Reshaping a minibinder against a cyanovirin-N domain

A patch rich in aromatic rings offers a binder plenty of nonpolar surface, but rings also have edges, hydroxyls and neighbors that restrict what fits beside them. The site studied here combines tryptophans and tyrosines with glycine-rich stretches, where the target's backbone lies exposed, and with a few charged side chains. A binder has to cover the rings, satisfy the backbone's polar groups and avoid setting like charges against each other.

The target is a cyanovirin-N domain-containing protein from Hypocreomycetidae, and the binder is a minibinder of 88 residues.

Target sequence: MRFVITLLPFILPVLASDHKACDCQINDGNGWKYDWQLTFNVCADNYEKTAEYDNGAGRCIANPHVRLDGNRFYGNCKNLAQKGWYPVVNGAVDTTQPKIYAKQGGSGCYN
Starting binder sequence: MKELKERLEKVFSKFPEVKVKVEDEENAPFGLVLTVELKEPDGSLRPYFFTANKEGKGLKFFEAFLRENGLDELADEVKKVREEVEKQ

On the target, the rings are W32, Y34, W36, Y53 and Y110, the glycines include G56, G58 and G108, and the charges include D54 and R59. The binder meets them mainly through a loop around F30, its third strand (R46 to T51), and F61 and F65 on its second helix. Structures and binding effects alike were computed with a model that scores the interface, not measured. Each trial was compared with the baseline, the best design so far, which at first was the starting design.

The first trial paired P29V, in the loop, with F61L, on the second helix. Together they were predicted to be neutral, and the baseline stayed as it was. P29 had touched target W36 and N55, while V29 kept only N55. F61 had lain against target A21, R59 and I61, and L61 held none of them steadily. The lost contacts apparently cost little, though the pairing hides each swap's share.

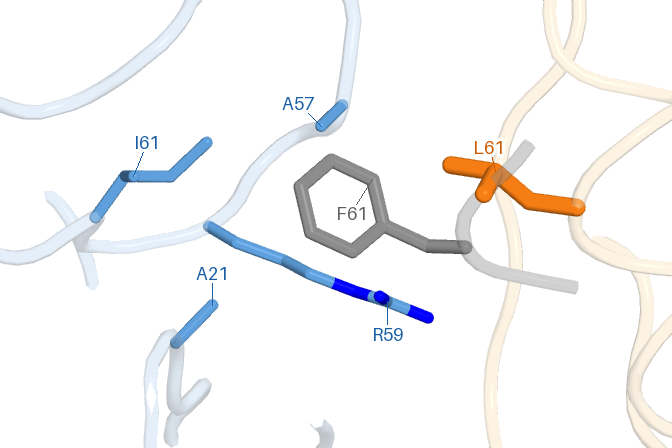
Close-up of F61L with target A21, A57, R59 and I61; the old side chain is gray, the new one orange and the target blue. Only one of the repeated predictions is pictured each time, with dashes for its possible hydrogen bonds; a bond that most other predictions lack is treated as absent in the text.

The next trial joined N27V, in the loop, to F49Q, on the third strand. The pair was inferior by the score and was not kept. N27 had only grazed target W36, but F49 had covered target Q25, W32, K33 and Y34, while its backbone hydrogen-bonded to R59 and Y110. Neither new residue was placed with confidence. Replacing an aromatic ring with a polar amide may have suited this patch poorly, but the swaps were not separated.

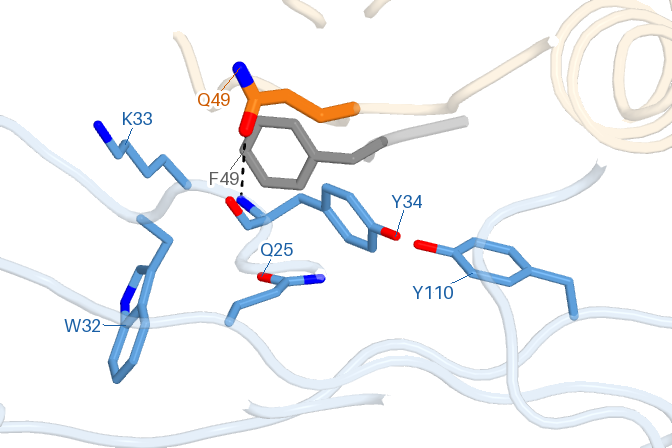
Close-up of F49Q with target Q25, W32, K33, Y34 and Y110.

A28Q and N53T, both in loops, were then tried together. They underperformed the baseline in silico and were dropped. A28 had rested on target W36 and N53 on target G56, and the model could settle neither replacement. Glutamine is much larger than alanine, so crowding near W36 is one possible reason, though N53T may have contributed.

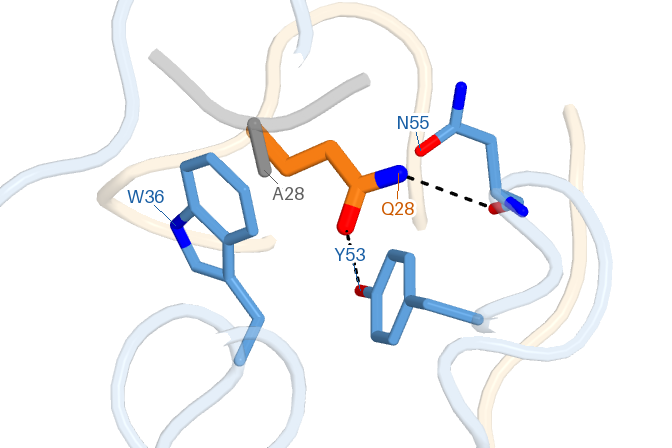
Close-up of A28Q with target W36, Y53 and N55.

Another loop trial combined K57E with G58I. It was predicted to weaken binding, and the baseline was retained. The binder's K57 had formed a salt bridge with target D54 and touched target G56, while the binder's G58 had made only slight contact with target A57. Neither new side chain had a reliable position. K57E puts a negative charge where a positive one had faced an aspartate, a likely source of repulsion, but G58I could share the blame.

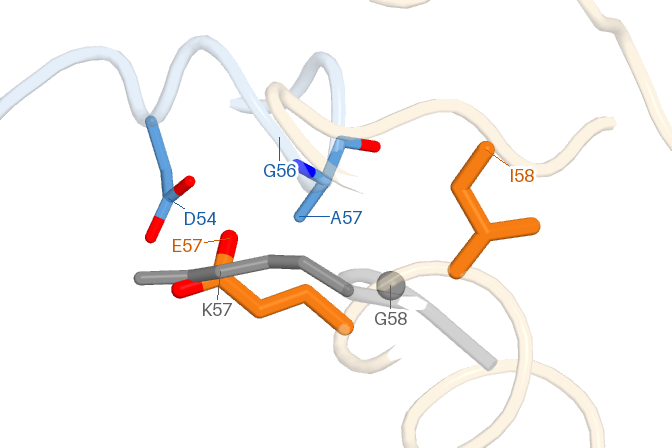
Close-up of K57E and G58I, laid onto the earlier design's pose, with target D54, G56 and A57.

R46K, on the third strand, was tried alone. It was predicted to be neutral and was not carried forward. R46 had hydrogen-bonded through its side chain to the backbone of target S107, and K46 kept no steady contact. The positive charge remained, and that single hydrogen bond seems to have mattered little to the prediction.

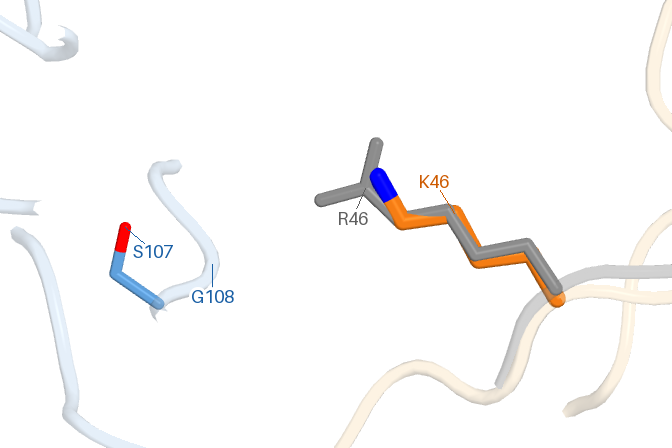
Close-up of R46K with target S107 and G108.

F61D returned to the second helix. It was far superior by the score and became the new baseline. D61 gave up the phenylalanine's contacts with target A21, R59 and I61 and made no steady ones of its own. Elsewhere, binder E25 now touched target W36, and T51 hydrogen-bonded to the backbone of target G56 rather than G58. The same shifts had accompanied the neutral P29V and F61L pair, so they do not explain the gain. A negative charge in the neighborhood of target R59 might help at longer range, but the contacts do not show it.

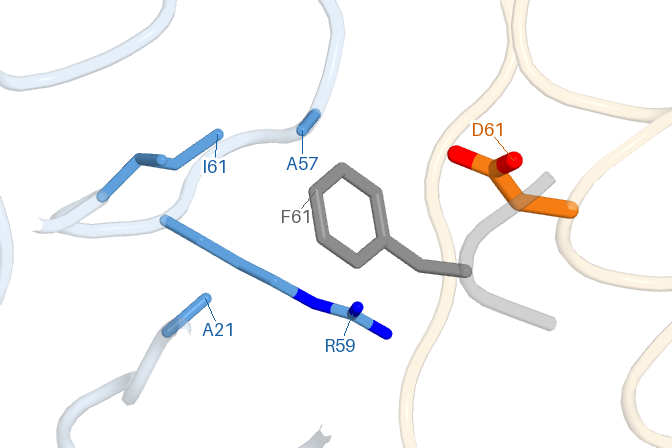
Close-up of F61D with target A21, A57, R59 and I61.

With D61 in place, T51P was tried on the third strand. It was predicted to be strongly deleterious, so T51 stayed. The threonine had touched target Y34 and A57 and hydrogen-bonded to the backbone of G56 and A57. P51 still lay against Y34 and A57, and added G58, but lost both hydrogen bonds. Proline's side chain has no hydroxyl to make them, which probably accounts for some of the damage. Binder Y48 also lost its contact with target Y110.

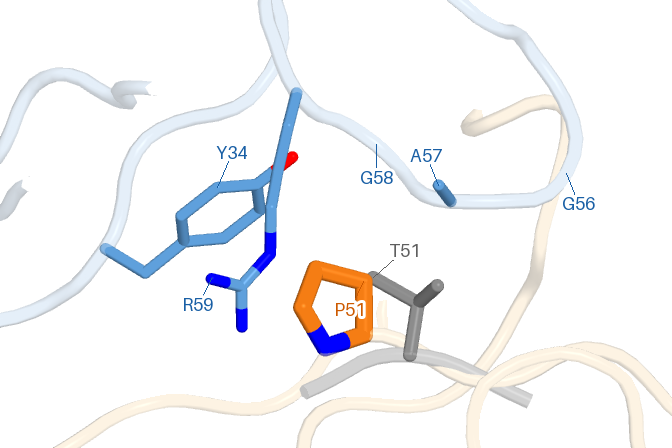
Close-up of T51P with target Y34, G56, A57, G58 and R59.

Two loop swaps, A28S and E55S, came next as a pair. They were predicted to strengthen binding by a large margin, and both entered the baseline. S28 rested on target W36 just as A28 had, and position 55 had no steady target contact before or after. The contacts therefore do not explain the improvement, nor do they show which swap deserves the credit.

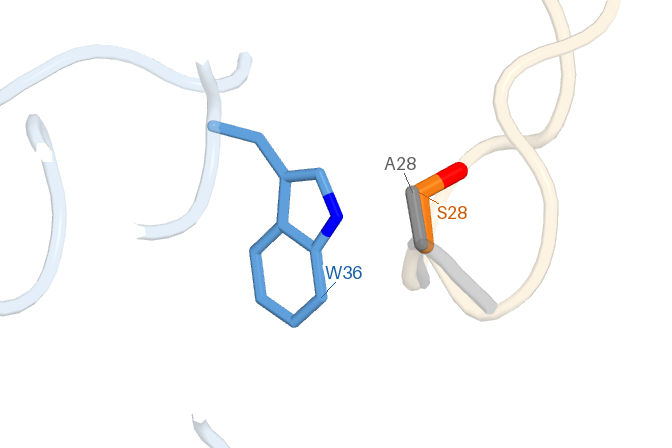
Close-up of A28S with target W36.

F49V and F50A, neighbors on the third strand, were changed together. The pair fell far below the baseline in silico and was rejected. F49 had lain against target Q25, K33 and Y34, with backbone hydrogen bonds to R59 and Y110, while F50 had covered R59 and Y110. Neither smaller side chain was placed with confidence. Two rings' worth of nonpolar surface was lost at once, a plausible cause, though the trial cannot divide it between them.

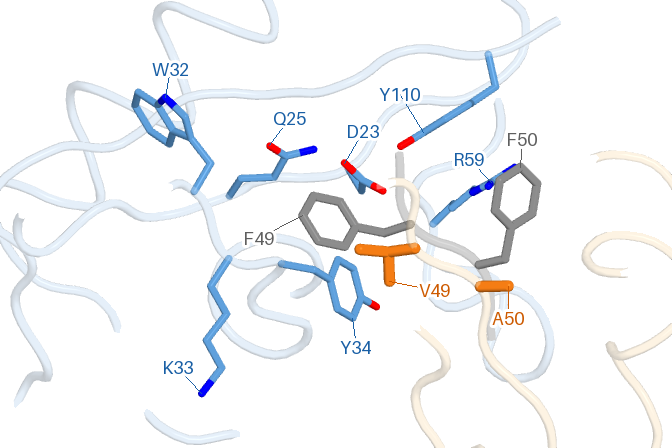
Close-up of F49V and F50A with target D23, Q25, W32, K33, Y34, R59 and Y110.

F30A, in the loop, was then joined to Y48R, on the third strand. The double swap was predicted to be deleterious and was not kept. F30 had covered target Y34, W36 and G58, whereas A30 only brushed N55 and G58. R48 made slighter contact with target Y110 than Y48 had, and F50 lost its contacts with R59 and Y110. Losing aromatic surface fits the result, and new contacts from binder N53 and K57 did not make up for it.

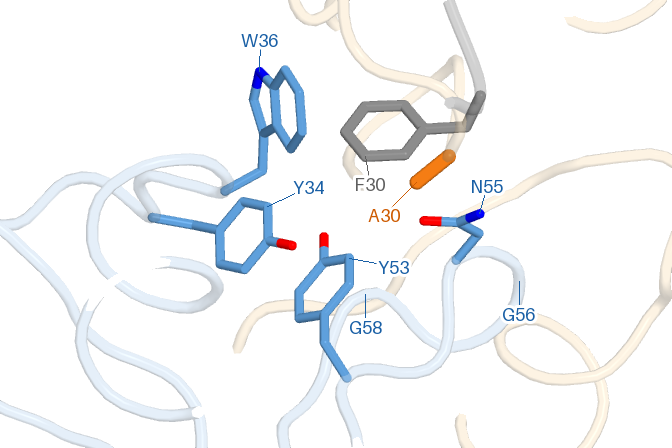
Close-up of F30A with target Y34, W36, Y53, N55, G56 and G58.

Y48R was also tested by itself. It was again inferior to the baseline, so Y48 remained. Here R48 still lay against target Y110, and its side chain gained a hydrogen bond to the backbone of C109. That bond did not rescue the prediction, perhaps because arginine brings a charge and no aromatic ring to a tyrosine.

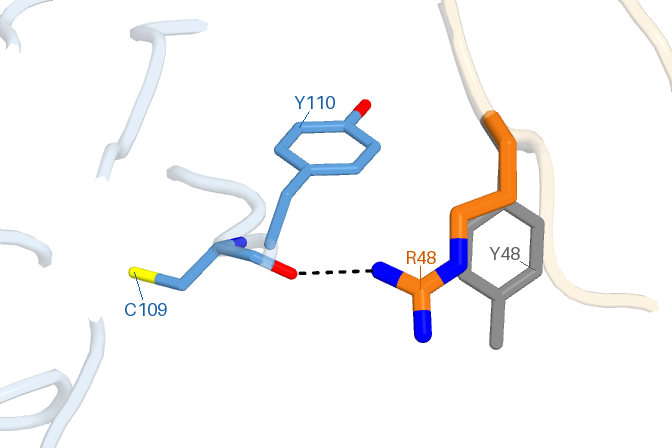
Close-up of Y48R with target C109 and Y110.

E26A changed a loop residue at the edge of the site. It was predicted to be neutral, and the baseline was unchanged. E26 had scarcely reached target W36, while A26 hydrogen-bonded to it through its own backbone. Neither the extra bond nor the loss of a negative charge moved the score appreciably.

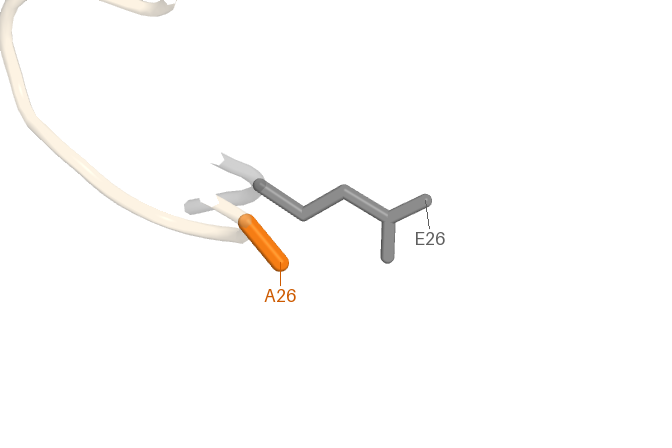
Close-up of E26A, with no target residue near enough to be drawn.

S28V revisited the loop position facing target W36. It was far inferior by the score, and S28 was kept. The serine had rested on W36, but the model found no dependable position for the valine. Valine is bulkier than serine and lacks its hydroxyl, and either difference could matter.

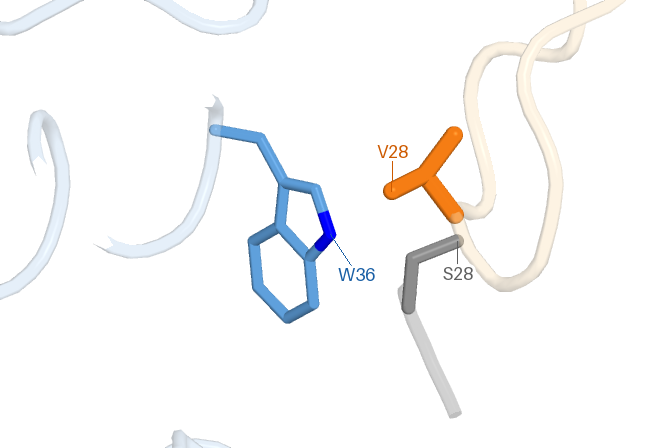
Close-up of S28V with target W36.

Y48L put a nonpolar but non-aromatic side chain on the third strand. It was predicted to weaken binding severely and was set aside. L48 kept only marginal contact with target Y110, F50 lost its own contact there, and the whole pose shifted. Greasiness alone did not seem to replace the tyrosine's ring.

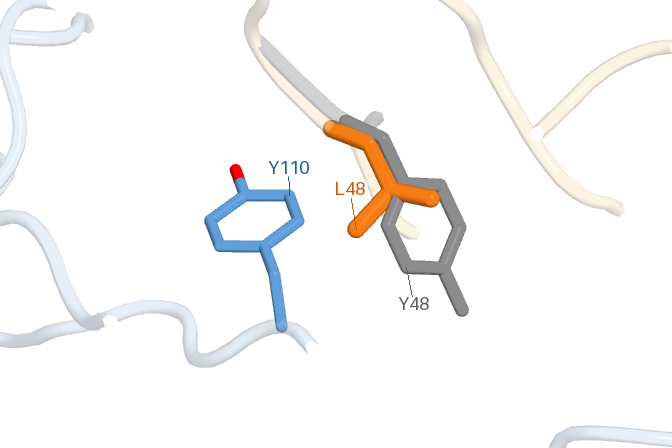
Close-up of Y48L, the earlier binder laid onto the new pose, with target Y110.

F49H and A52G were paired on the same strand. Together they greatly underperformed the baseline in silico, and neither was adopted. H49 kept target Q25 and Y34 and both backbone hydrogen bonds, but lost K33, while T51 lost its hydrogen bond to the backbone of A57. Position 52 had no steady target contact either way. Histidine is more polar than phenylalanine, which may suit this patch less, but A52G cannot be excluded.

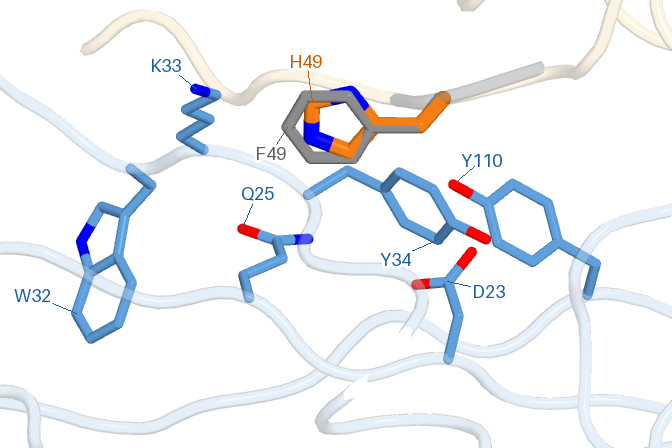
Close-up of F49H with target D23, Q25, W32, K33, Y34 and Y110.

Y48G removed the side chain at position 48 altogether. It was predicted to be highly deleterious, so the tyrosine stayed. G48 hardly met target Y110, F50 again lost its contact with that residue, and the pose moved. With no side chain, glycine has no ring to offer Y110.

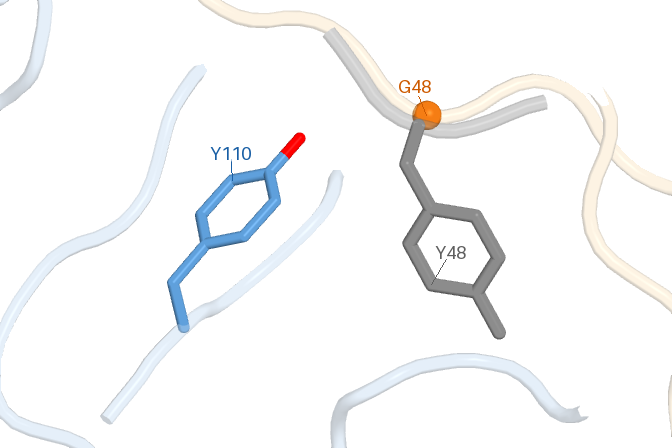
Close-up of Y48G, the earlier binder laid onto the new pose, with target Y110.

F30H tested a polar ring in the loop. It was far inferior by the score and was not carried forward. H30 lay against target Y34 and hydrogen-bonded to it, but gave up W36 and G58. Binder E25 and T51 also gained contact with Y34, without compensating. The likely cost was trading a nonpolar ring for a polar one.

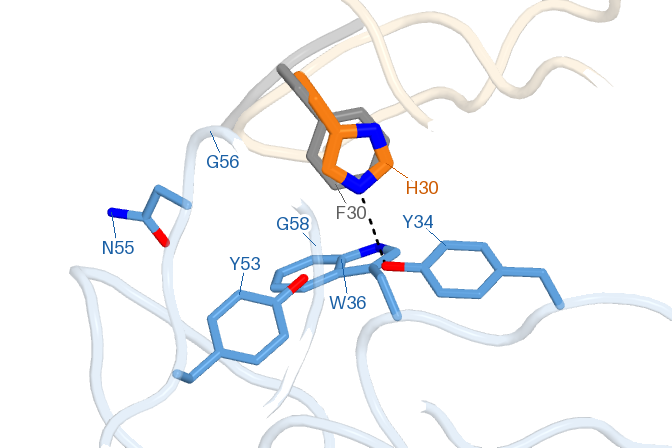
Close-up of F30H with target Y34, W36, Y53, N55, G56 and G58.

F30Y added just a hydroxyl to the same ring. It too was predicted to weaken binding by a large margin, and F30 was retained. The model could not position Y30 reliably against target Y34, W36 and G58, where F30 had rested. The added polar group may be unwelcome there.

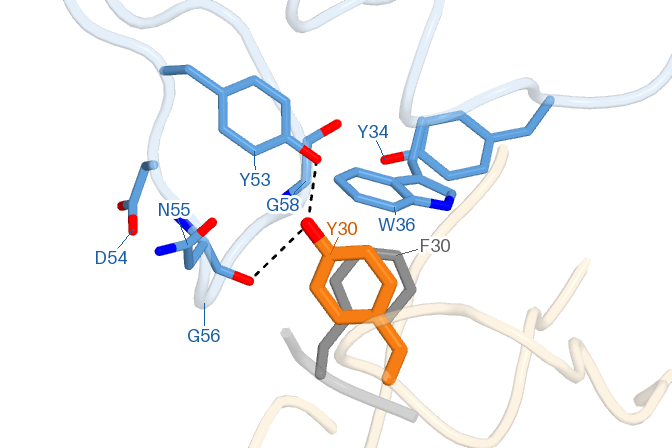
Close-up of F30Y with target Y34, W36, Y53, D54, N55, G56 and G58.

P47N and F49Q, both on the third strand, were tried together. The pair was predicted to be strongly deleterious, and the baseline stood. P47 had only skimmed target Q25 and W32, while F49 carried the broader contacts already described. Neither new residue settled. Two polar amides replacing nonpolar side chains may explain it, but their effects were not isolated.

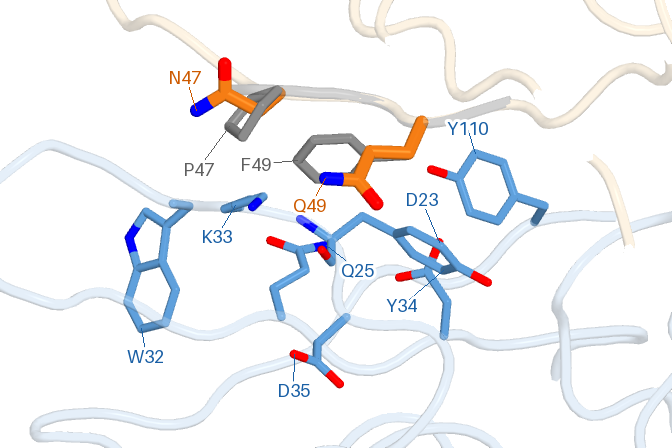
Close-up of P47N and F49Q, laid onto the earlier design's pose, with target D23, Q25, W32, K33, Y34, D35 and Y110.

The best design overall was therefore the starting binder with F61D, A28S and E55S, and it was far superior to the start by the score.

Final binder sequence: MKELKERLEKVFSKFPEVKVKVEDEENSPFGLVLTVELKEPDGSLRPYFFTANKSGKGLKDFEAFLRENGLDELADEVKKVREEVEKQ

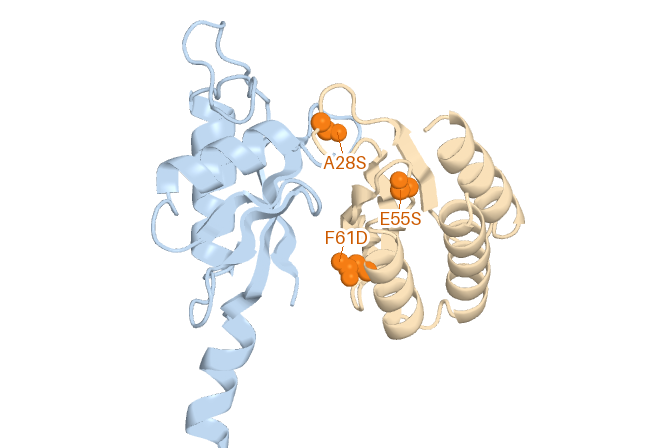
The whole final complex, with the target pale blue, the binder pale orange and the side chains that differ from the start shown as orange spheres.

For this target, the predictions favor a binder that keeps its aromatic residues where they meet the target's rings. Position 30 is best served by phenylalanine, against target Y34 and W36: histidine and tyrosine were each far worse alone, and alanine failed alongside Y48R. Position 48 wants tyrosine against target Y110, since arginine, leucine and glycine each did worse on their own. Phenylalanine at 49 is also favored, but more tentatively, because every replacement there came with a second swap. The case for F50 rests on its contacts and one paired trial.

Threonine at 51 is favored for its hydrogen bonds to the backbone of target G56 and A57, and proline should be avoided there. Near target W36, position 28 seems to want a small side chain. Serine clearly beat valine, although its advantage over alanine was never separated from E55S. Aspartate at 61 is strongly favored over phenylalanine, for reasons the contacts leave open. A negative charge at 57, facing target D54, looks unwise, though that evidence comes from a pair. R46 and E26 appear more tolerant, at least of the single swaps tried. The broader lesson is that adding a contact did not reliably improve the prediction, and losing one did not always harm it.